User: The target is the bacterial response regulator Rcp1: MQRDRTVGRPMEILLVEDSLTAARLTMATLRGGHLQHRITWVPNGEEAIEFVFQRGKFSRAPRPDLILLDLGLPKRDGREVLQEIKADPDLLQIPIVVLTASTSEEDRIVSERLKVESYLTKPIDMNRFLEVIKELSRFWRADMILPGPAASSQQSG
The starting minibinder is: SEEESEEEIFNLLDEAVELAYEYLENADDEETSKEIKEKILEILRELMELVDNDVYTDLTFYYYAIKETDDPEERKELIKELIEYLKELLEEL

Here is the predicted structure of the unmutated complex.
Amino acid sequence: MQRDRTVGRPMEILLVEDSLTAARLTMATLRGGHLQHRITWVPNGEEAIEFVFQRGKFSRAPRPDLILLDLGLPKRDGREVLQEIKADPDLLQIPIVVLTASTSEEDRIVSERLKVESYLTKPIDMNRFLEVIKELSRFWRADMILPGPAASSQQSG
Amino acid sequence: SEEESEEEIFNLLDEAVELAYEYLENADDEETSKEIKEKILEILRELMELVDNDVYTDLTFYYYAIKETDDPEERKELIKELIEYLKELLEEL
């Protein structure tokens, strides 16, 4: 149910990615613009599960609005993370976007018919990310501040 | 109480800054710097349970970045970044 608020909140994004270099690149790319979405990075599937279920050190963590999930995580397959999240009826409302290393990998993963909402090929392009946000419009609440183009660029028109 | 929680956060931040400087002073001593790194990580874990929102997100980044890197030069740069970040937080308190 949507509730009216005078102040919006940033979208909470969980990035599950085992590479520090890839995580930094993704976070730097997605920090663009004036919109205040937050990106929390965890390096593996076990930490992702702890975060989403708010266990241990994540007991005060905000519930994610969007999960960016790399399936190729070491030791804990991202498919296991996906399965556990999708098995919980309270978490089914969180869209999951799979991160892929190439468009050919994306085509293979799409054929697996995983219960995910969309796909992004790494390295993530901000324009492509914004397109995915628009594709997933049914998931966003009225109180969320959505990612968008940098506010300073709006004056060029 | 909020006042007690804010004082605890301030003390942990202040201790983390001191440990981060100590890390940089001892970076060439593998045993000493490893011990200091573990103390920094423990404080970051404690802070993660006390803070919220943007601070939580940033501390989580530094916790995993420092924990997961195997490159000593990269860790030194991360510790320098952490010092700058923690000092900004202290100015807000």
């Amino acid at each position: 149910m949507q509730r009216d608020r005078t102040v919006g909140r940033p979208m909470e994004i969980l990035l599950v990615e085992d590479s520090l270099t890839a995580a930094r690149l993704t976070m730097a790319t997605l920090r663009g613009g004036h919109l205040q979405h937050r990106i929390t990075w965890v390096p593996n599937g076990e930490e992702a599960i702890e975060f989403v279920f708010q266990r241990g050190k994540f007991s005060r963590a905000p519930r994610p609005d969007l999960i960016l999930l790399d399936l190729g995580l070491p030791k804990r397959d991202g498919r296991e993370v996906l399965q556990e999240i999708k098995a919980d009826p309270d978490l089914l409302q969180i869209p999951i976007v799979v991160l892929t290393a190439s468009t050919s990998e994306e085509d293979r993963i799409v054929s697996e018919r995983l219960k995910v909402e969309s796909y992004l090929t790494k390295p993530i392009d901000m324009n492509r990310f914004l397109e995915v946000i628009k594709e997933l419009s049914r998931f966003w609440r009225a109180d969320m501040i959505l990612p968008g183009p940098a506010a300073s660029s709006q004056q060029s028109g | 109480s909020e006042e007690e929680s804010e004082e605890e956060i301030f003390n942990l931040l202040d201790e983390a800054v001191e440990l981060a400087y100590e890390y940089l002073e001892n970076a060439d001593d593998e045993e000493t710097s490893k011990e200091i790194k573990e103390k920094i990580l423990e404080i970051l874990r404690e802070l993660m349970e006390l803070v919220d929102n943007d601070v939580y997100t940033d501390l989580t980044f530094y916790y995993y970045a420092i924990k997961e890197t195997d490159d000593p030069e990269e860790r030194k740069e991360l510790i320098k970044e952490l010092i700058e970040y923690l000092k900004e937080l202290l100015e807000e308190l």
Where do they meet?

Advisor: Every structure and binding outcome here is a computed prediction, not a measurement. The binder's third helix lies across the target's strand from Arg38 to Val42. On one side are the target's helical residues Leu20, Arg24 and Met27, and on the other is a target loop carrying Lys57, Phe58 and Arg60.

User: Call the best design so far the parent. If E42D is made, would you call the result a stronger or weaker binder?

Advisor: Neither; its predicted binding is comparable to before. The binder's Glu42, in helix 2, has no lasting contact with the target, and neither does the shorter aspartate. The parent stays.

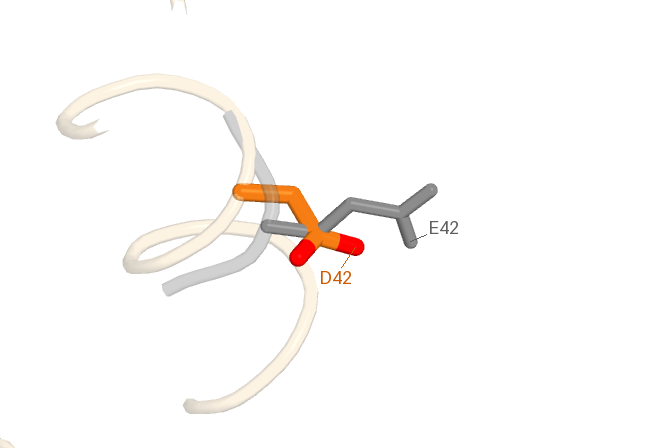
E42D, with no target residue near enough to draw; close-ups show the old side chain in gray, the new one in orange and target residues in blue. Each close-up shows one of several predicted models, with close polar atoms joined by dashes; only those that persist from model to model count as bonds in the text.

User: Hypothetically, would V51Y make this binder worse or better?

Advisor: Neither, in the predictions. The binder's loop residue Val51 only grazes the target's Arg60, and tyrosine finds no steady partner. A salt bridge appears between binder Asp58 and target Arg31 without evident benefit, so the mutation is not kept.

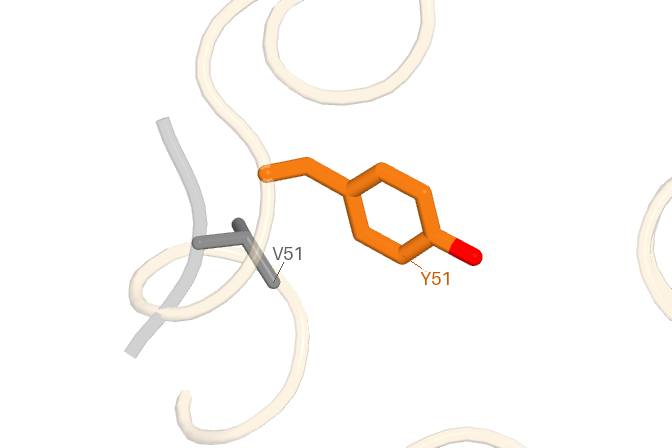
V51Y, with no target residue close enough to show.

User: Does V51A leave affinity intact?

Advisor: Yes, predicted affinity is intact. Alanine gives up the faint touch on the target's Arg60, which suggests that this contact is worth little. The parent is unchanged.

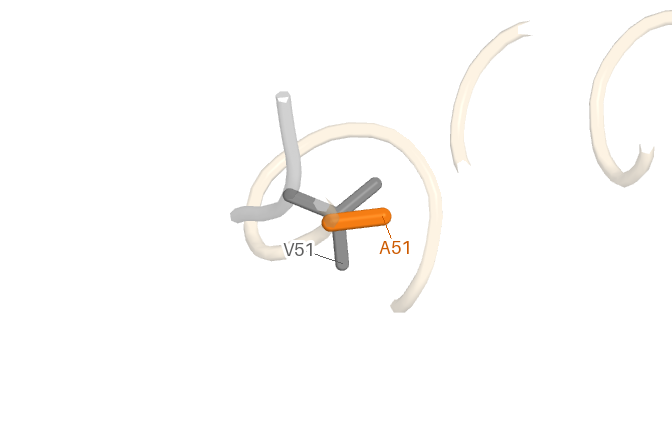
V51A, with no target residue within drawing range.

User: Is the design with R45L, E49Q and E68N a stronger or weaker binder than the parent?

Advisor: Far stronger, by prediction, and it becomes the parent. In helix 2, the binder's Arg45 holds a positive charge near the target's Lys57, whereas leucine packs against that lysine. Binder Gln49 keeps the glutamate's backbone hydrogen bond with target Arg60 and adds hydrogen bonds to the target's Ser59 and Lys57 backbone. In helix 3, binder position 68 just brushes target Pro43 before and after.

Nearby, binder Val51 gains a backbone hydrogen bond with target Arg60, and binder Tyr56 settles against the target's Arg60 and Pro62. Less repulsion and a closer fit to the loop plausibly help, but no single mutation can take the credit.

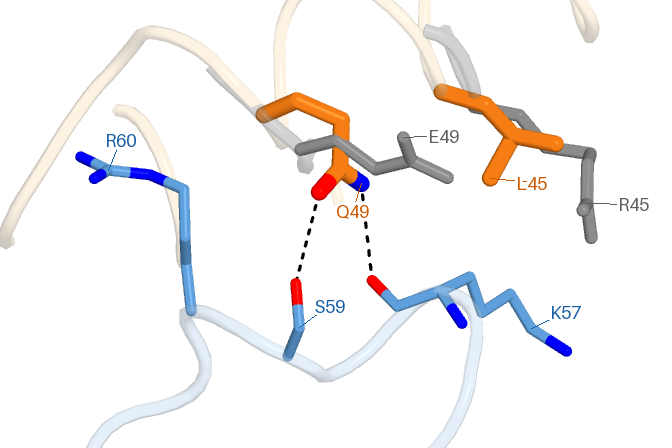
E49Q and R45L beside the target's Lys57, Ser59 and Arg60.

User: Can the L45K design out-bind this parent?

Advisor: No, it is predicted to fall short, so the binder keeps Leu45. Lysine still lies against the target's Lys57, but probably brings back the repulsion between like charges. Binder Tyr56 also loses target Arg60, although binder Met48 and Thr57 gain packing on target Phe58 and Ile39, respectively.

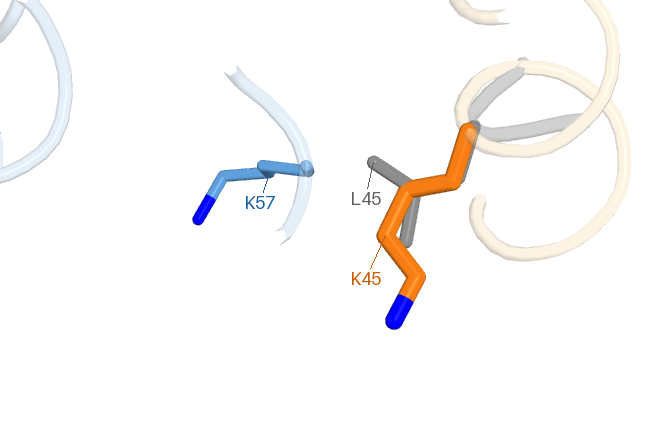
L45K beside the target's Lys57.

User: Is binding diminished in the A65Y design?

Advisor: Yes, predicted binding is greatly diminished, and the mutation is dropped. The binder's Ala65, in helix 3, rests on target Leu20. Tyrosine reaches the target's Arg24 and Trp41 as well, but binder Phe61 loses its contact with Leu20. Binder Thr57 picks up target Arg38. Despite the added contacts, the ring likely crowds a spot suited to a methyl group.

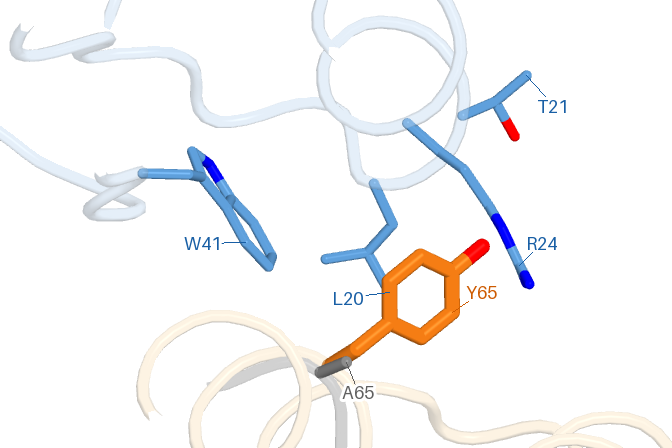
A65Y among the target's Leu20, Thr21, Arg24 and Trp41.

User: With T57S, would you call the result stronger or weaker?

Advisor: Stronger, as modelled, and this is the new parent. The binder's Thr57, in helix 3, packs against and hydrogen-bonds to target Thr40. Serine does both and also leans on target Arg38, while binder Asp54 stops packing against that arginine. Shedding the methyl group while keeping the hydroxyl may let the helix sit more comfortably on the strand.

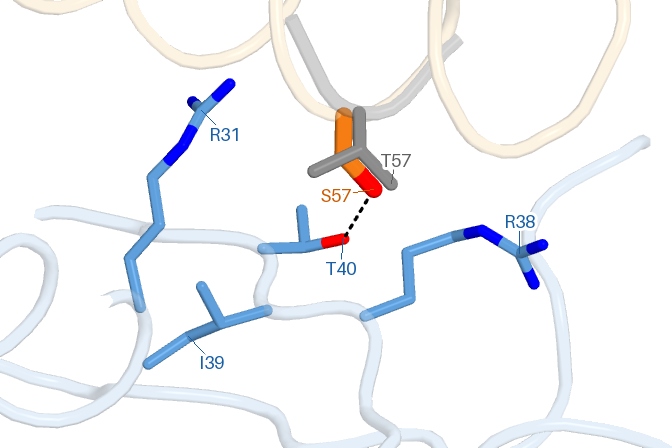
T57S with the target's Arg31, Arg38, Ile39 and Thr40.

User: Would A65D, T69R and E74D together make binding worse or better?

Advisor: Far worse, in the predictions, so the parent stands. In the parent, Ala65 sits against target Leu20, which Thr69 in a binder loop and Glu74 in helix 4 only skim. The mutant cannot be placed reliably on the target, so its contacts are unknown. A charged aspartate against leucine is a plausible cause, but its effect is not isolated.

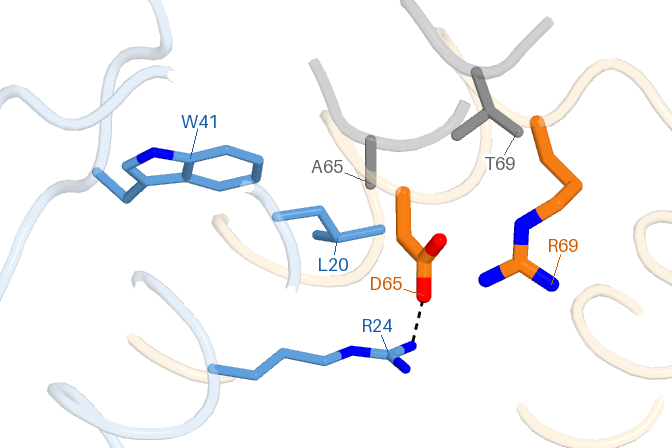
A65D and T69R with the target's Leu20, Arg24 and Trp41.

User: Does A65V leave affinity intact?

Advisor: No, predicted affinity drops, and the binder keeps Ala65. Valine retains the contact with target Leu20 and adds target Trp41. Together with the larger loss for tyrosine, this suggests that room is tight here even for a hydrophobic side chain.

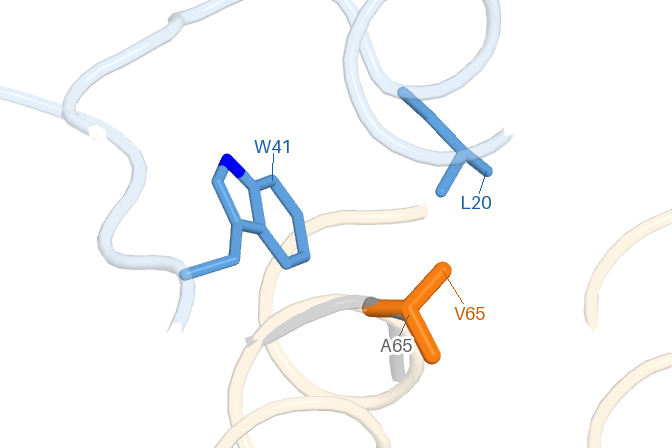
A65V beside the target's Leu20 and Trp41.

User: Is the Y64M design stronger or weaker than the parent?

Advisor: It is predicted to be stronger, and it takes over as parent. The binder's Tyr64, in helix 3, touches the target's Trp41, Val42, Pro43, Glu47, Lys57 and Phe58, and hydrogen-bonds to Glu47. Methionine gives up that bond and the Val42 and Lys57 contacts, but keeps the rest. Meanwhile, binder Tyr56 and Thr60 gain packing against target Phe58. A slimmer, flexible side chain may let these neighbours close around the ring.

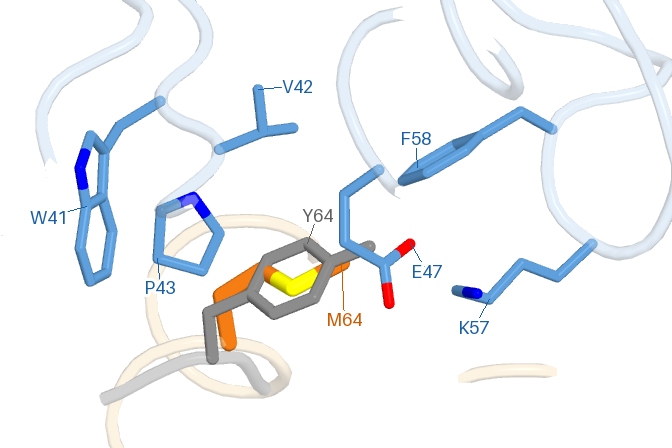
Y64M with the target's Trp41, Val42, Pro43, Glu47, Lys57 and Phe58.

User: Can D52E out-bind the parent?

Advisor: No, the prediction is a tie, and it is not carried forward. Neither aspartate nor the longer glutamate in this binder loop makes sustained contact with the target.

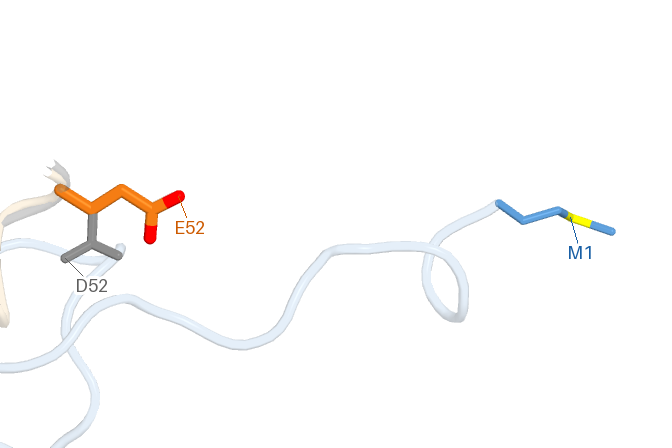
D52E with the target's Met1.

User: Is binding diminished with D54A, T60I and M64A?

Advisor: Yes, computed binding is diminished, and the parent stays. All are in the binder's helix 3. Ala54 loses the aspartate's salt bridge to target Arg38. Ile60 touches the target's Thr40 and Phe58, as threonine does. Ala64 still meets the target's Trp41 and Pro43 but no longer reaches Glu47 or Phe58. Binder Tyr56 also loses Phe58, and binder Asn53 loses target Pro62. The missing salt bridge and thinner packing could both contribute.

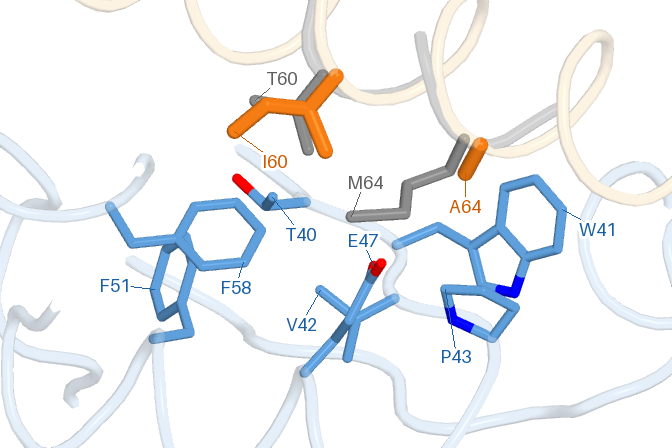
M64A and T60I among target residues including Thr40, Trp41, Pro43, Glu47 and Phe58.

User: If S57D is made, is the result stronger or weaker?

Advisor: Much weaker, by prediction, so the binder keeps Ser57. Aspartate loses the serine's hydrogen bond and packing with target Thr40. It forms a salt bridge with target Arg38, but binder Asp54 loses its own, suggesting that the carboxylates compete. Binder Met48 and Asn53 also come away from target Phe58 and Pro62, respectively. A new salt bridge from binder Lys67 to target Glu47 apparently does not compensate.

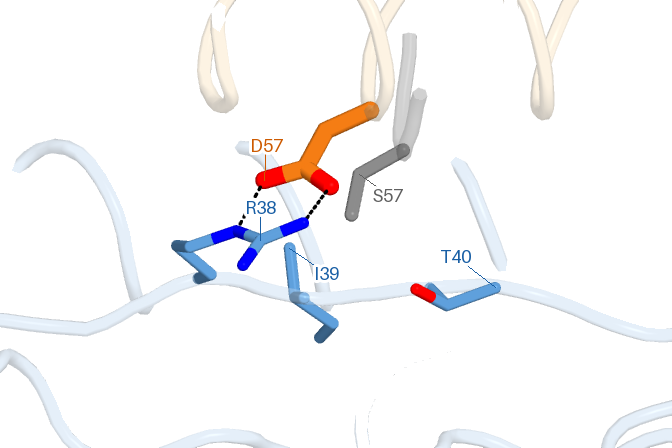
S57D beside the target's Arg38, Ile39 and Thr40.

User: Hypothetically, would M48Q, S57Y and E74P make this binder worse or better?

Advisor: Far worse, as modelled, and none is kept. In helix 2, binder Gln48 retains the backbone hydrogen bond with target Arg60 but loses the methionine's packing on target Phe58. Binder Tyr57 stays on target Arg38 and leaves Thr40, instead touching the target's Pro62 and hydrogen-bonding to its Glu12. Binder Pro74 loses the glutamate's contact with target Leu20, and binder Asn53 and Tyr56 lose packing too. Crowding at the strand, poorer cover of Phe58 or proline's rigid backbone could each be responsible.

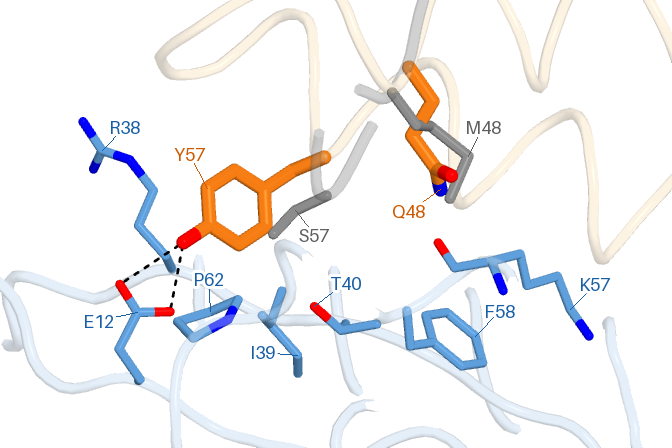
S57Y and M48Q among target residues including Glu12, Arg38, Thr40, Phe58 and Pro62.

User: Does V51T leave affinity intact?

Advisor: Yes, expected affinity is intact, and the parent is retained. Like tyrosine and alanine, threonine in this binder loop lacks valine's glancing contact with target Arg60, at no apparent cost.

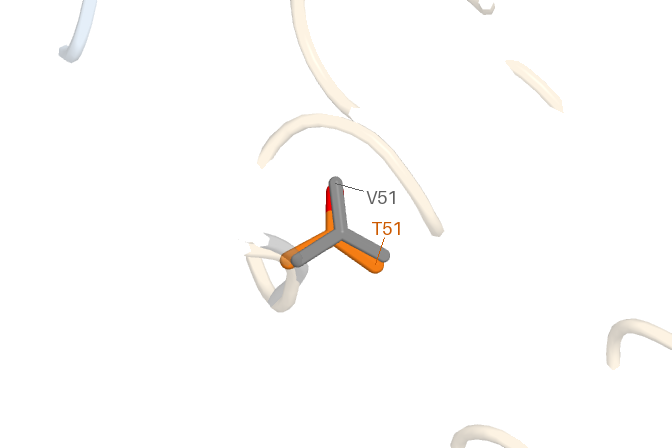
V51T, with no target residue near enough to appear.

User: Which design is best overall?

Advisor: The one carrying R45L, E49Q, T57S, Y64M and E68N. It is predicted to bind far better than the start, with a confidently modelled interface. Its sequence is: SEEESEEEIFNLLDEAVELAYEYLENADDEETSKEIKEKILEILLELMQLVDNDVYSDLTFYYMAIKNTDDPEERKELIKELIEYLKELLEEL

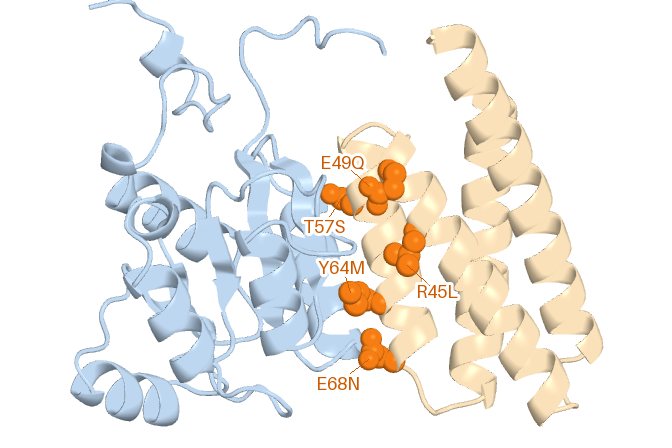
The final complex, with the target in pale blue, the binder in pale orange and side chains that differ from the start as orange spheres.

User: What does this target want from a binder?

Advisor: The predictions favor a closely fitted helix 3. Along the strand, that means a small hydroxyl side chain, binder Ser57, on target Thr40, and an acidic binder Asp54 beside target Arg38. Flexible, hydrophobic binder Met64 covers the target's Trp41 and Pro43 and joins binder Met48, Tyr56 and Thr60 around target Phe58. Facing the target's Lys57, they favor uncharged residues such as binder Leu45 and Gln49.

On the other flank, small binder Ala65 suits target Leu20. The binder's aromatic Phe61 also packs there, and its Glu81 pairs with target Arg24, though neither is varied here.

The predictions argue against positive charge at binder position 45, extra bulk at 65, and an acid or probably a large ring at 57. The swaps at binder positions 42, 51 and 52 make little difference.